The binder covered a largely helical surface of the tail assembly chaperone, where aromatic and aliphatic side chains lay beside loops rich in acidic residues. It was a 77-residue minibinder that met this target mainly through its second and third helices.

Target sequence: MEINGKPVKFNFSALFRANSVLSSKDGENDGAAQLWLQFVTDDDMAVFNAIKVLAPGLKDGEITAYIDEHAEDYDQLHDELEAELQRSAFFRRAASRWTSLVETYAPRGKAKTEQEKIQQQALNDTLEKMKKSL

Starting binder sequence: SISPEFALEEAEKLLEAARSGASLEEVVSDFAIVLALRRHARRNSPPGNEEDDKIFRNVQDKLKDVRGIIAELAARQ

All structures and binding outcomes described here were computed, and none was measured. Each variant carried one mutation and was compared with the parent sequence, meaning the best design up to that point.

The first mutation, R67Y in helix 3 of the binder, replaced an arginine that formed a salt bridge with target D30, hydrogen-bonded to Q34 and lay against W98. The variant was a far poorer predicted binder and was not kept. The tyrosine contacted target D30, A33, Q34, L37 and W98, but the salt bridge and hydrogen bond were gone. Its rigid ring may have fitted this site too poorly to make up for them.

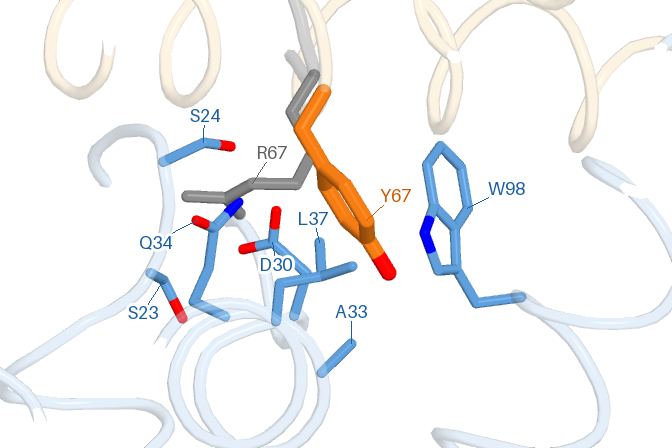
R67Y near target D30, Q34, L37 and W98, with the old side chain in gray, the new one in orange and target residues in blue. Throughout, dashed lines are the polar contacts of just the one model drawn; the text counts only contacts that most of the models share.

In helix 2, R39L removed an arginine that paired with target D42, hydrogen-bonded to T126 and the V40 backbone, and rested against T41 and K129. Predicted binding was much poorer, so R39 stayed. The leucine could not be placed reliably, leaving its contacts unknown. A short, nonpolar side chain presumably could not replace the reach, charge and hydrogen bonding of arginine.

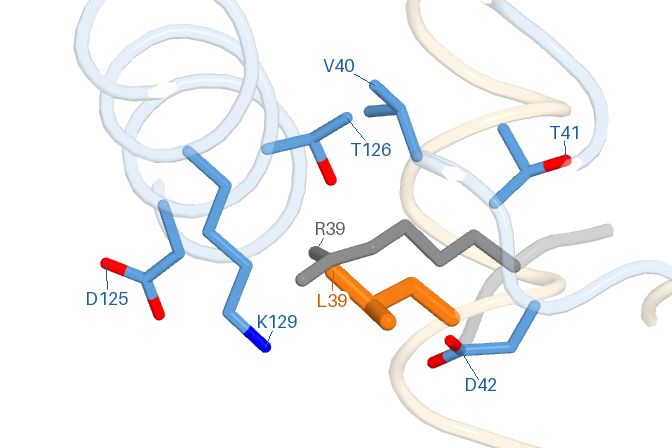
R39L beside target V40, T41, D42, T126 and K129.

G68P changed a helix 3 glycine that only grazed target S24. This variant was a better predicted binder and became the parent sequence. The proline lay against target S24, K25 and E28, while binder E72 lost its salt bridge to target K25. Although proline often disrupts helices, its ring probably helped here by supplying contact surface that glycine lacked.

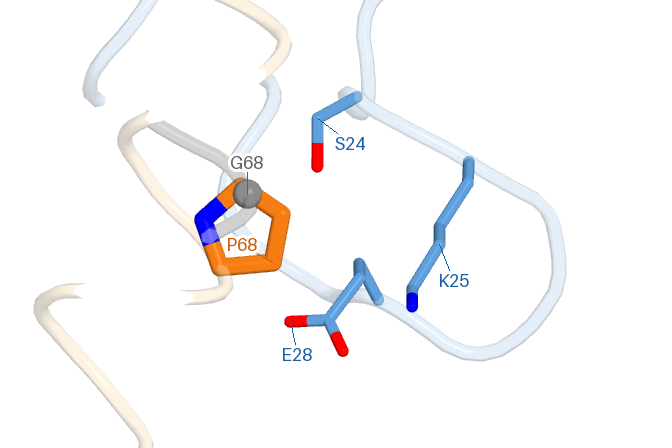
G68P with target S24, K25 and E28.

L35Y enlarged a helix 2 leucine that sat against target L37 and M130. The result was a far poorer predicted binder, and the leucine was retained. The tyrosine met target T41 in place of those hydrophobic partners. Binder R39 lost its packing with target K129 while their positive charges lay close, and binder R67 gained contacts with target S24 and the L22 backbone. The ring was probably too large for the space and disturbed its surroundings.

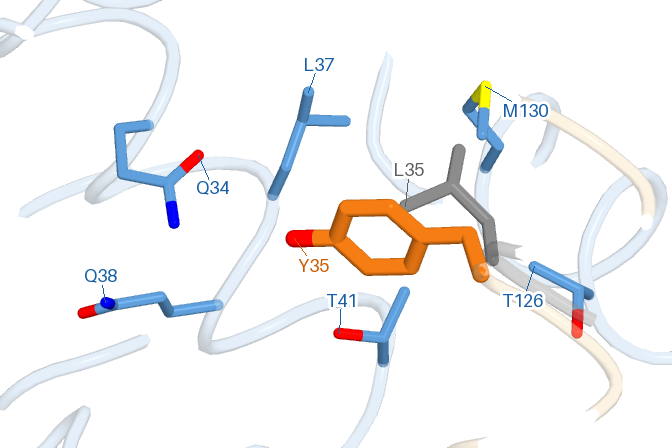
L35Y among target L37, T41, T126 and M130.

Also in helix 2, R38V replaced an arginine that made a salt bridge with target D43 and a hydrogen bond to the T41 backbone. It gave a better predicted binder and was carried forward with G68P. The valine rested on target T41, and binder Q60 went from hydrogen bonding to simple contact with target D43. A compact side chain may have suited the threonine surface better than a flexible, charged one, although the contacts alone did not clearly explain the gain.

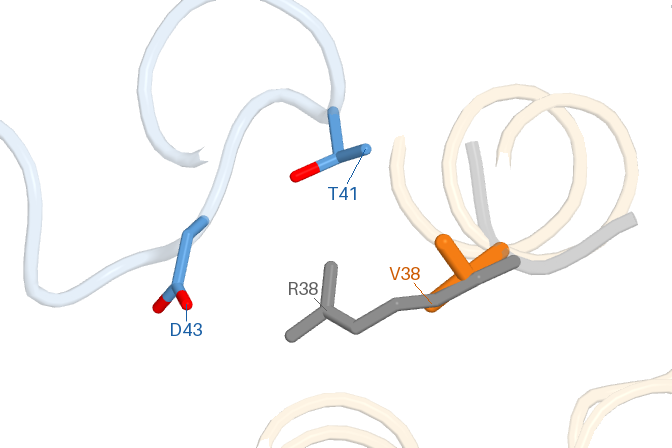
R38V next to target T41 and D43.

R67M returned to the helix 3 arginine, which still paired with target D30, hydrogen-bonded to Q34 and touched W98. The variant was a better predicted binder, and M67 joined P68 and V38 in the parent sequence. The methionine settled among target A33, W36, L37 and W98, and binder F31 gained contact with target W36. Binder R39 formed a salt bridge with target D42 but lost its hydrogen bond to the V40 backbone. Binder R42 gained a hydrogen bond to the target T41 backbone, while binder L35 loosened from target L37 and T41. Flexible methionine probably adapted to this hydrophobic patch as tyrosine could not, though the two were tried in different parent sequences.

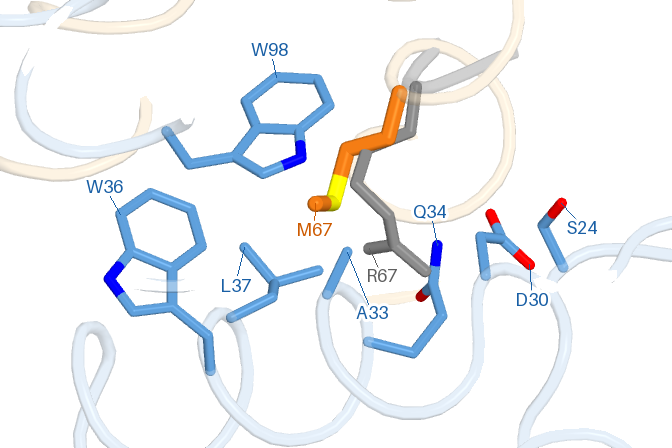
R67M with target D30, A33, Q34, W36, L37 and W98.

R42H altered a helix 2 arginine that hydrogen-bonded to the target T41 backbone and lay along D42 and D43. Predicted binding was about the same, and the parent sequence stood. The histidine hydrogen-bonded to target D44 and the D42 backbone, but binder R39 lost its salt bridge to target D42 and binder Q60 its hydrogen bond to target D43. These gains and losses may have cancelled.

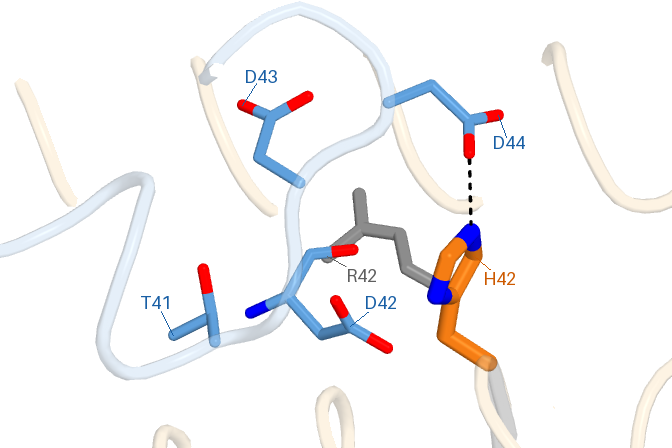
R42H alongside target T41, D42, D43 and D44.

V28I added a carbon to a helix 2 valine in contact with target L101 and Y105. The variant was neither a better nor a poorer predicted binder and was set aside. Isoleucine touched the same residues, suggesting that valine already covered this patch adequately.

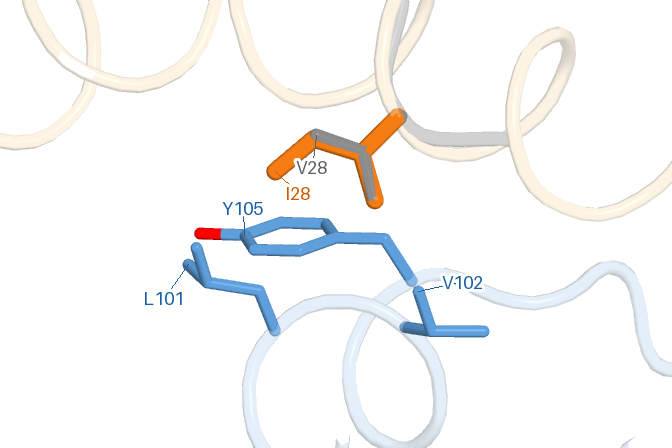
V28I facing target L101, V102 and Y105.

R57K exchanged one basic residue for another at a helix 3 position with no stable contact to the target. It left predicted binding essentially unchanged and was not adopted. The lysine also found no lasting partner, as expected for a position outside the interface.

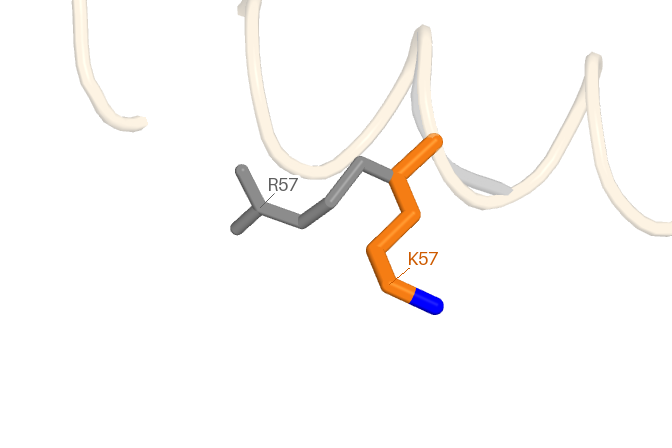
R57K, with no target residue near enough to be drawn.

A36L lengthened a helix 2 alanine that sat against target A122 and L123. This made a poorer predicted binder, so alanine remained. The leucine had the same partners, but binder L37 lost contact with target Q119. A hydrogen bond from binder R39 to the target V40 backbone and a salt bridge from binder R42 to target D43 appeared, evidently without compensating. The added bulk may have pushed closely fitted helices apart.

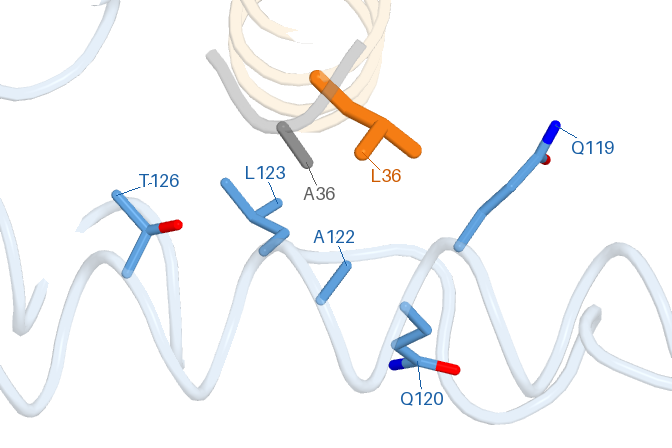
A36L opposite target Q119, A122, L123 and T126.

In helix 1, F6L replaced a phenylalanine that only brushed target Q115 and Q119 in this parent sequence. The variant was a comparable predicted binder and was not kept. Leucine made equally marginal contact, so the ring seemed to contribute little. Binder V28 lost contact with target L101, and binder R39 its salt bridge to target D42, at no evident cost.

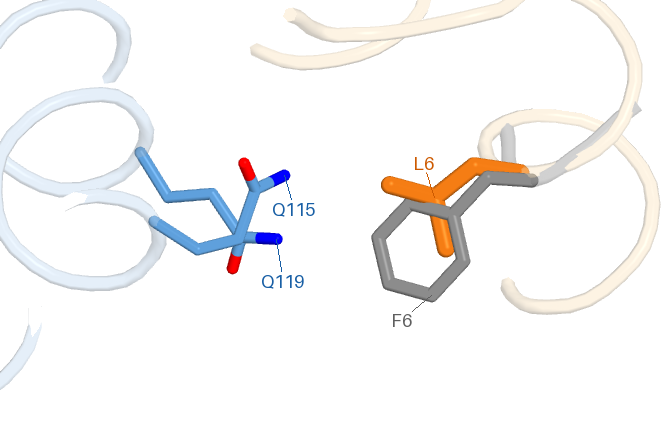
F6L near target Q115 and Q119.

S29L put a hydrophobic side chain in place of a helix 2 serine that lightly touched target Y105 and P107. Predicted binding hardly differed, and serine was retained. The leucine made firmer contact with target P107, but binder V28 and A32 lost theirs with target L101 and A106, respectively. The mutation appeared to move contact around without adding to it.

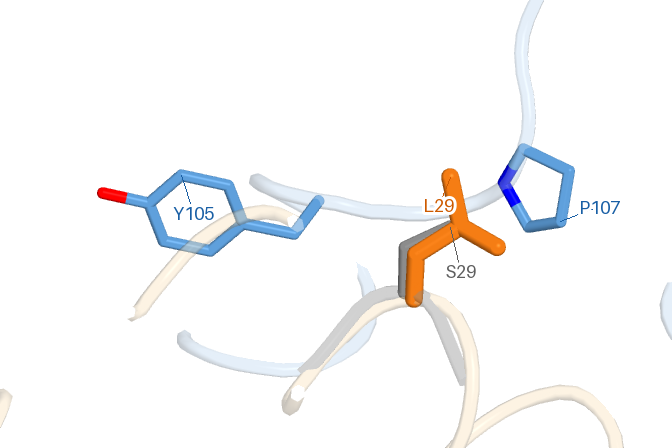
S29L beside target Y105 and P107.

At the binder's N-terminus, S1V changed a loop serine that skimmed target Q115 and I118. The variant was about as good a predicted binder as the parent sequence, which stayed in place. Valine engaged those residues no more closely, perhaps because a chain end is too mobile to hold a side chain against the target.

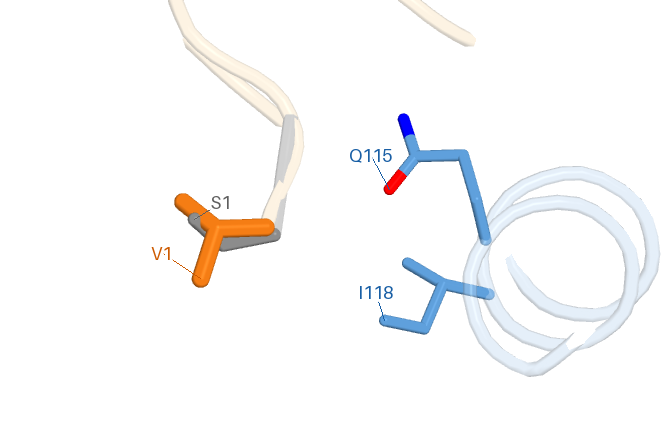
S1V with target Q115 and I118.

I33T substituted a smaller, polar residue for a helix 2 isoleucine resting on target P107. No clear change in predicted binding followed, and the mutation was dropped. Threonine scarcely reached the proline, which suggested that this contact carried little weight.

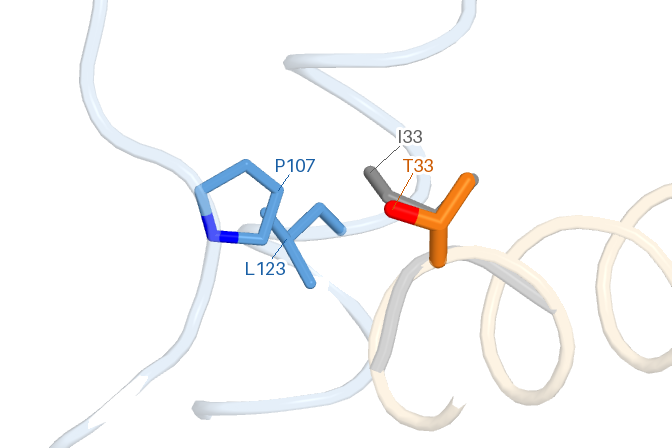
I33T near target P107 and L123.

R43A truncated a helix 2 arginine that formed a salt bridge with target D42. The outcome was a similar predicted binder, and R43 was kept. Alanine had no persistent target contact, while binder F6 gained one with target Q119. The salt bridge may have been dispensable because binder R39 also paired with target D42.

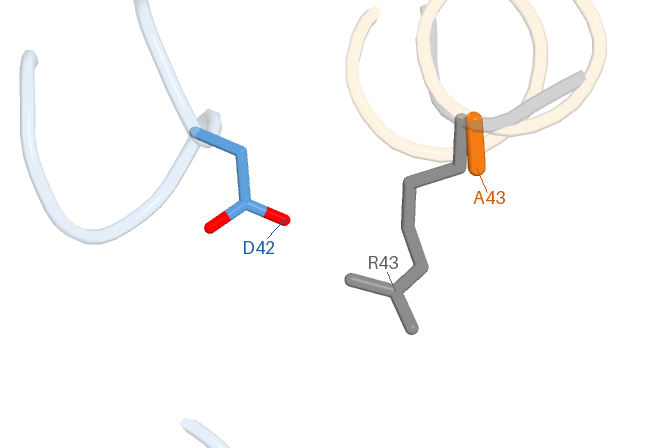
R43A and target D42.

L35I changed the branching of the helix 2 leucine, which by then lay only loosely among target W36, L37, V40, T41, V102, T126 and M130. Predicted binding stayed roughly level, leaving the parent sequence unchanged. Isoleucine fitted more closely against target L37, T41 and M130. Binder F31 also reached target L37, and binder R39 hydrogen-bonded to target T126. Why these additions brought no benefit was unclear, but the site seemed to accept aliphatic residues of this size more readily than tyrosine.

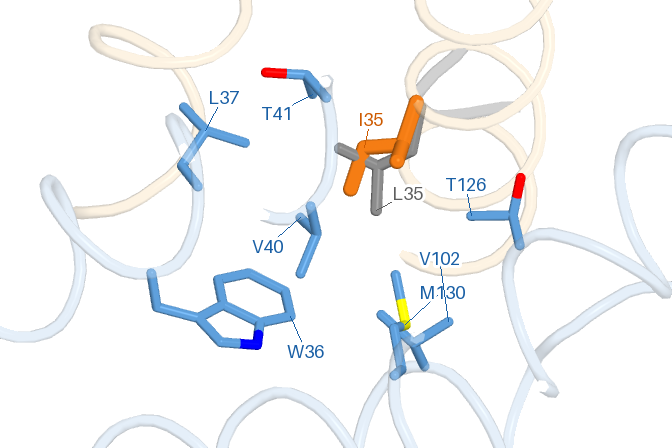
L35I surrounded by target W36, L37, T41, T126 and M130.

F6V placed a small, branched residue at the helix 1 position where phenylalanine made glancing contact with target Q115 and Q119. The variant was an equivalent predicted binder and was not carried forward. Valine made no consistent contact with the target. Together with F6L, this implied that the interface depended little on position 6.

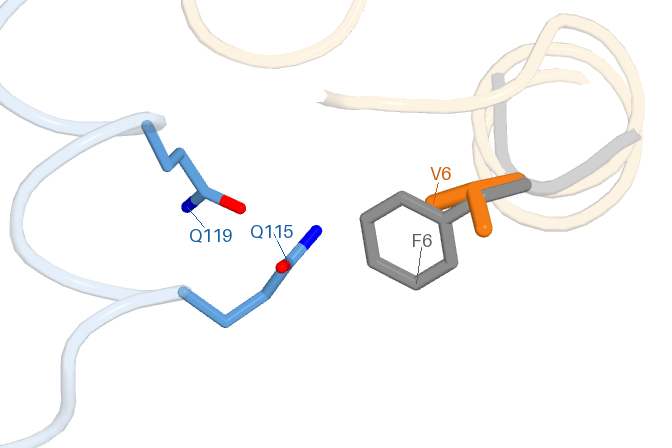
F6V with target Q115 and Q119.

A74V enlarged a helix 3 alanine that just reached target L101. Predicted binding was much the same, so alanine stayed. Valine lay more fully against that leucine, but the added contact was probably too small or peripheral to matter.

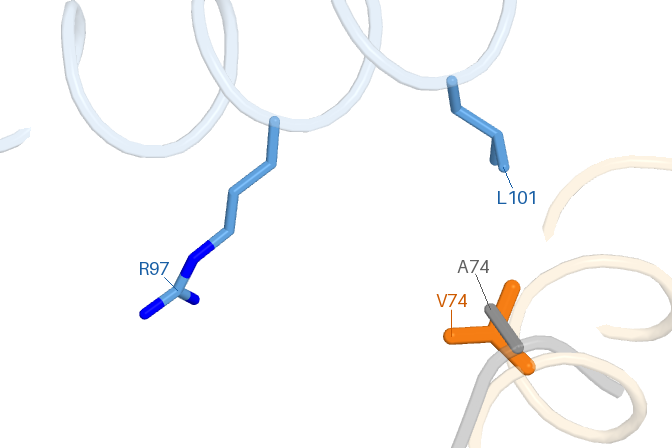
A74V next to target R97 and L101.

The best design overall combined R38V, M67 from R67M, and G68P, and was a far better predicted binder than the starting design, with a confidently modelled interface.

Final binder sequence: SISPEFALEEAEKLLEAARSGASLEEVVSDFAIVLALVRHARRNSPPGNEEDDKIFRNVQDKLKDVMPIIAELAARQ

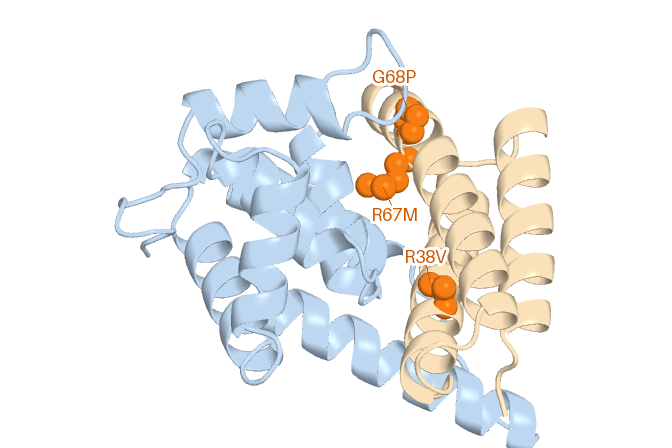
The final complex, with the target in pale blue, the binder in pale orange and the side chains changed by R38V, R67M and G68P as orange spheres.

Taken together, the predictions favored a closely fitted hydrophobic interface with selected polar contacts beside it. On binder helix 3, they preferred flexible, nonpolar methionine at position 67, against target A33, W36, L37 and W98, and proline over glycine at position 68, beside target S24. On helix 2, they favored a medium aliphatic residue at 35, small alanine at 36 opposite target A122 and L123, compact valine at 38 on target T41, and arginine at 39 reaching target D42 and T126. Valine or isoleucine at 28 served to cover target L101 and Y105. Binder F31, L63 and I70 also lined the hydrophobic surface, but were never mutated.

The predictions disfavored tyrosine at binder positions 35 and 67, the bulk of leucine at 36, and leucine in place of R39. The substitutions tried at binder positions 1, 6, 29, 33, 42, 43, 57 and 74 made little difference. Extra contacts or salt bridges did not by themselves make a better predicted binder, and the shape and size of the central side chains appeared to count for more.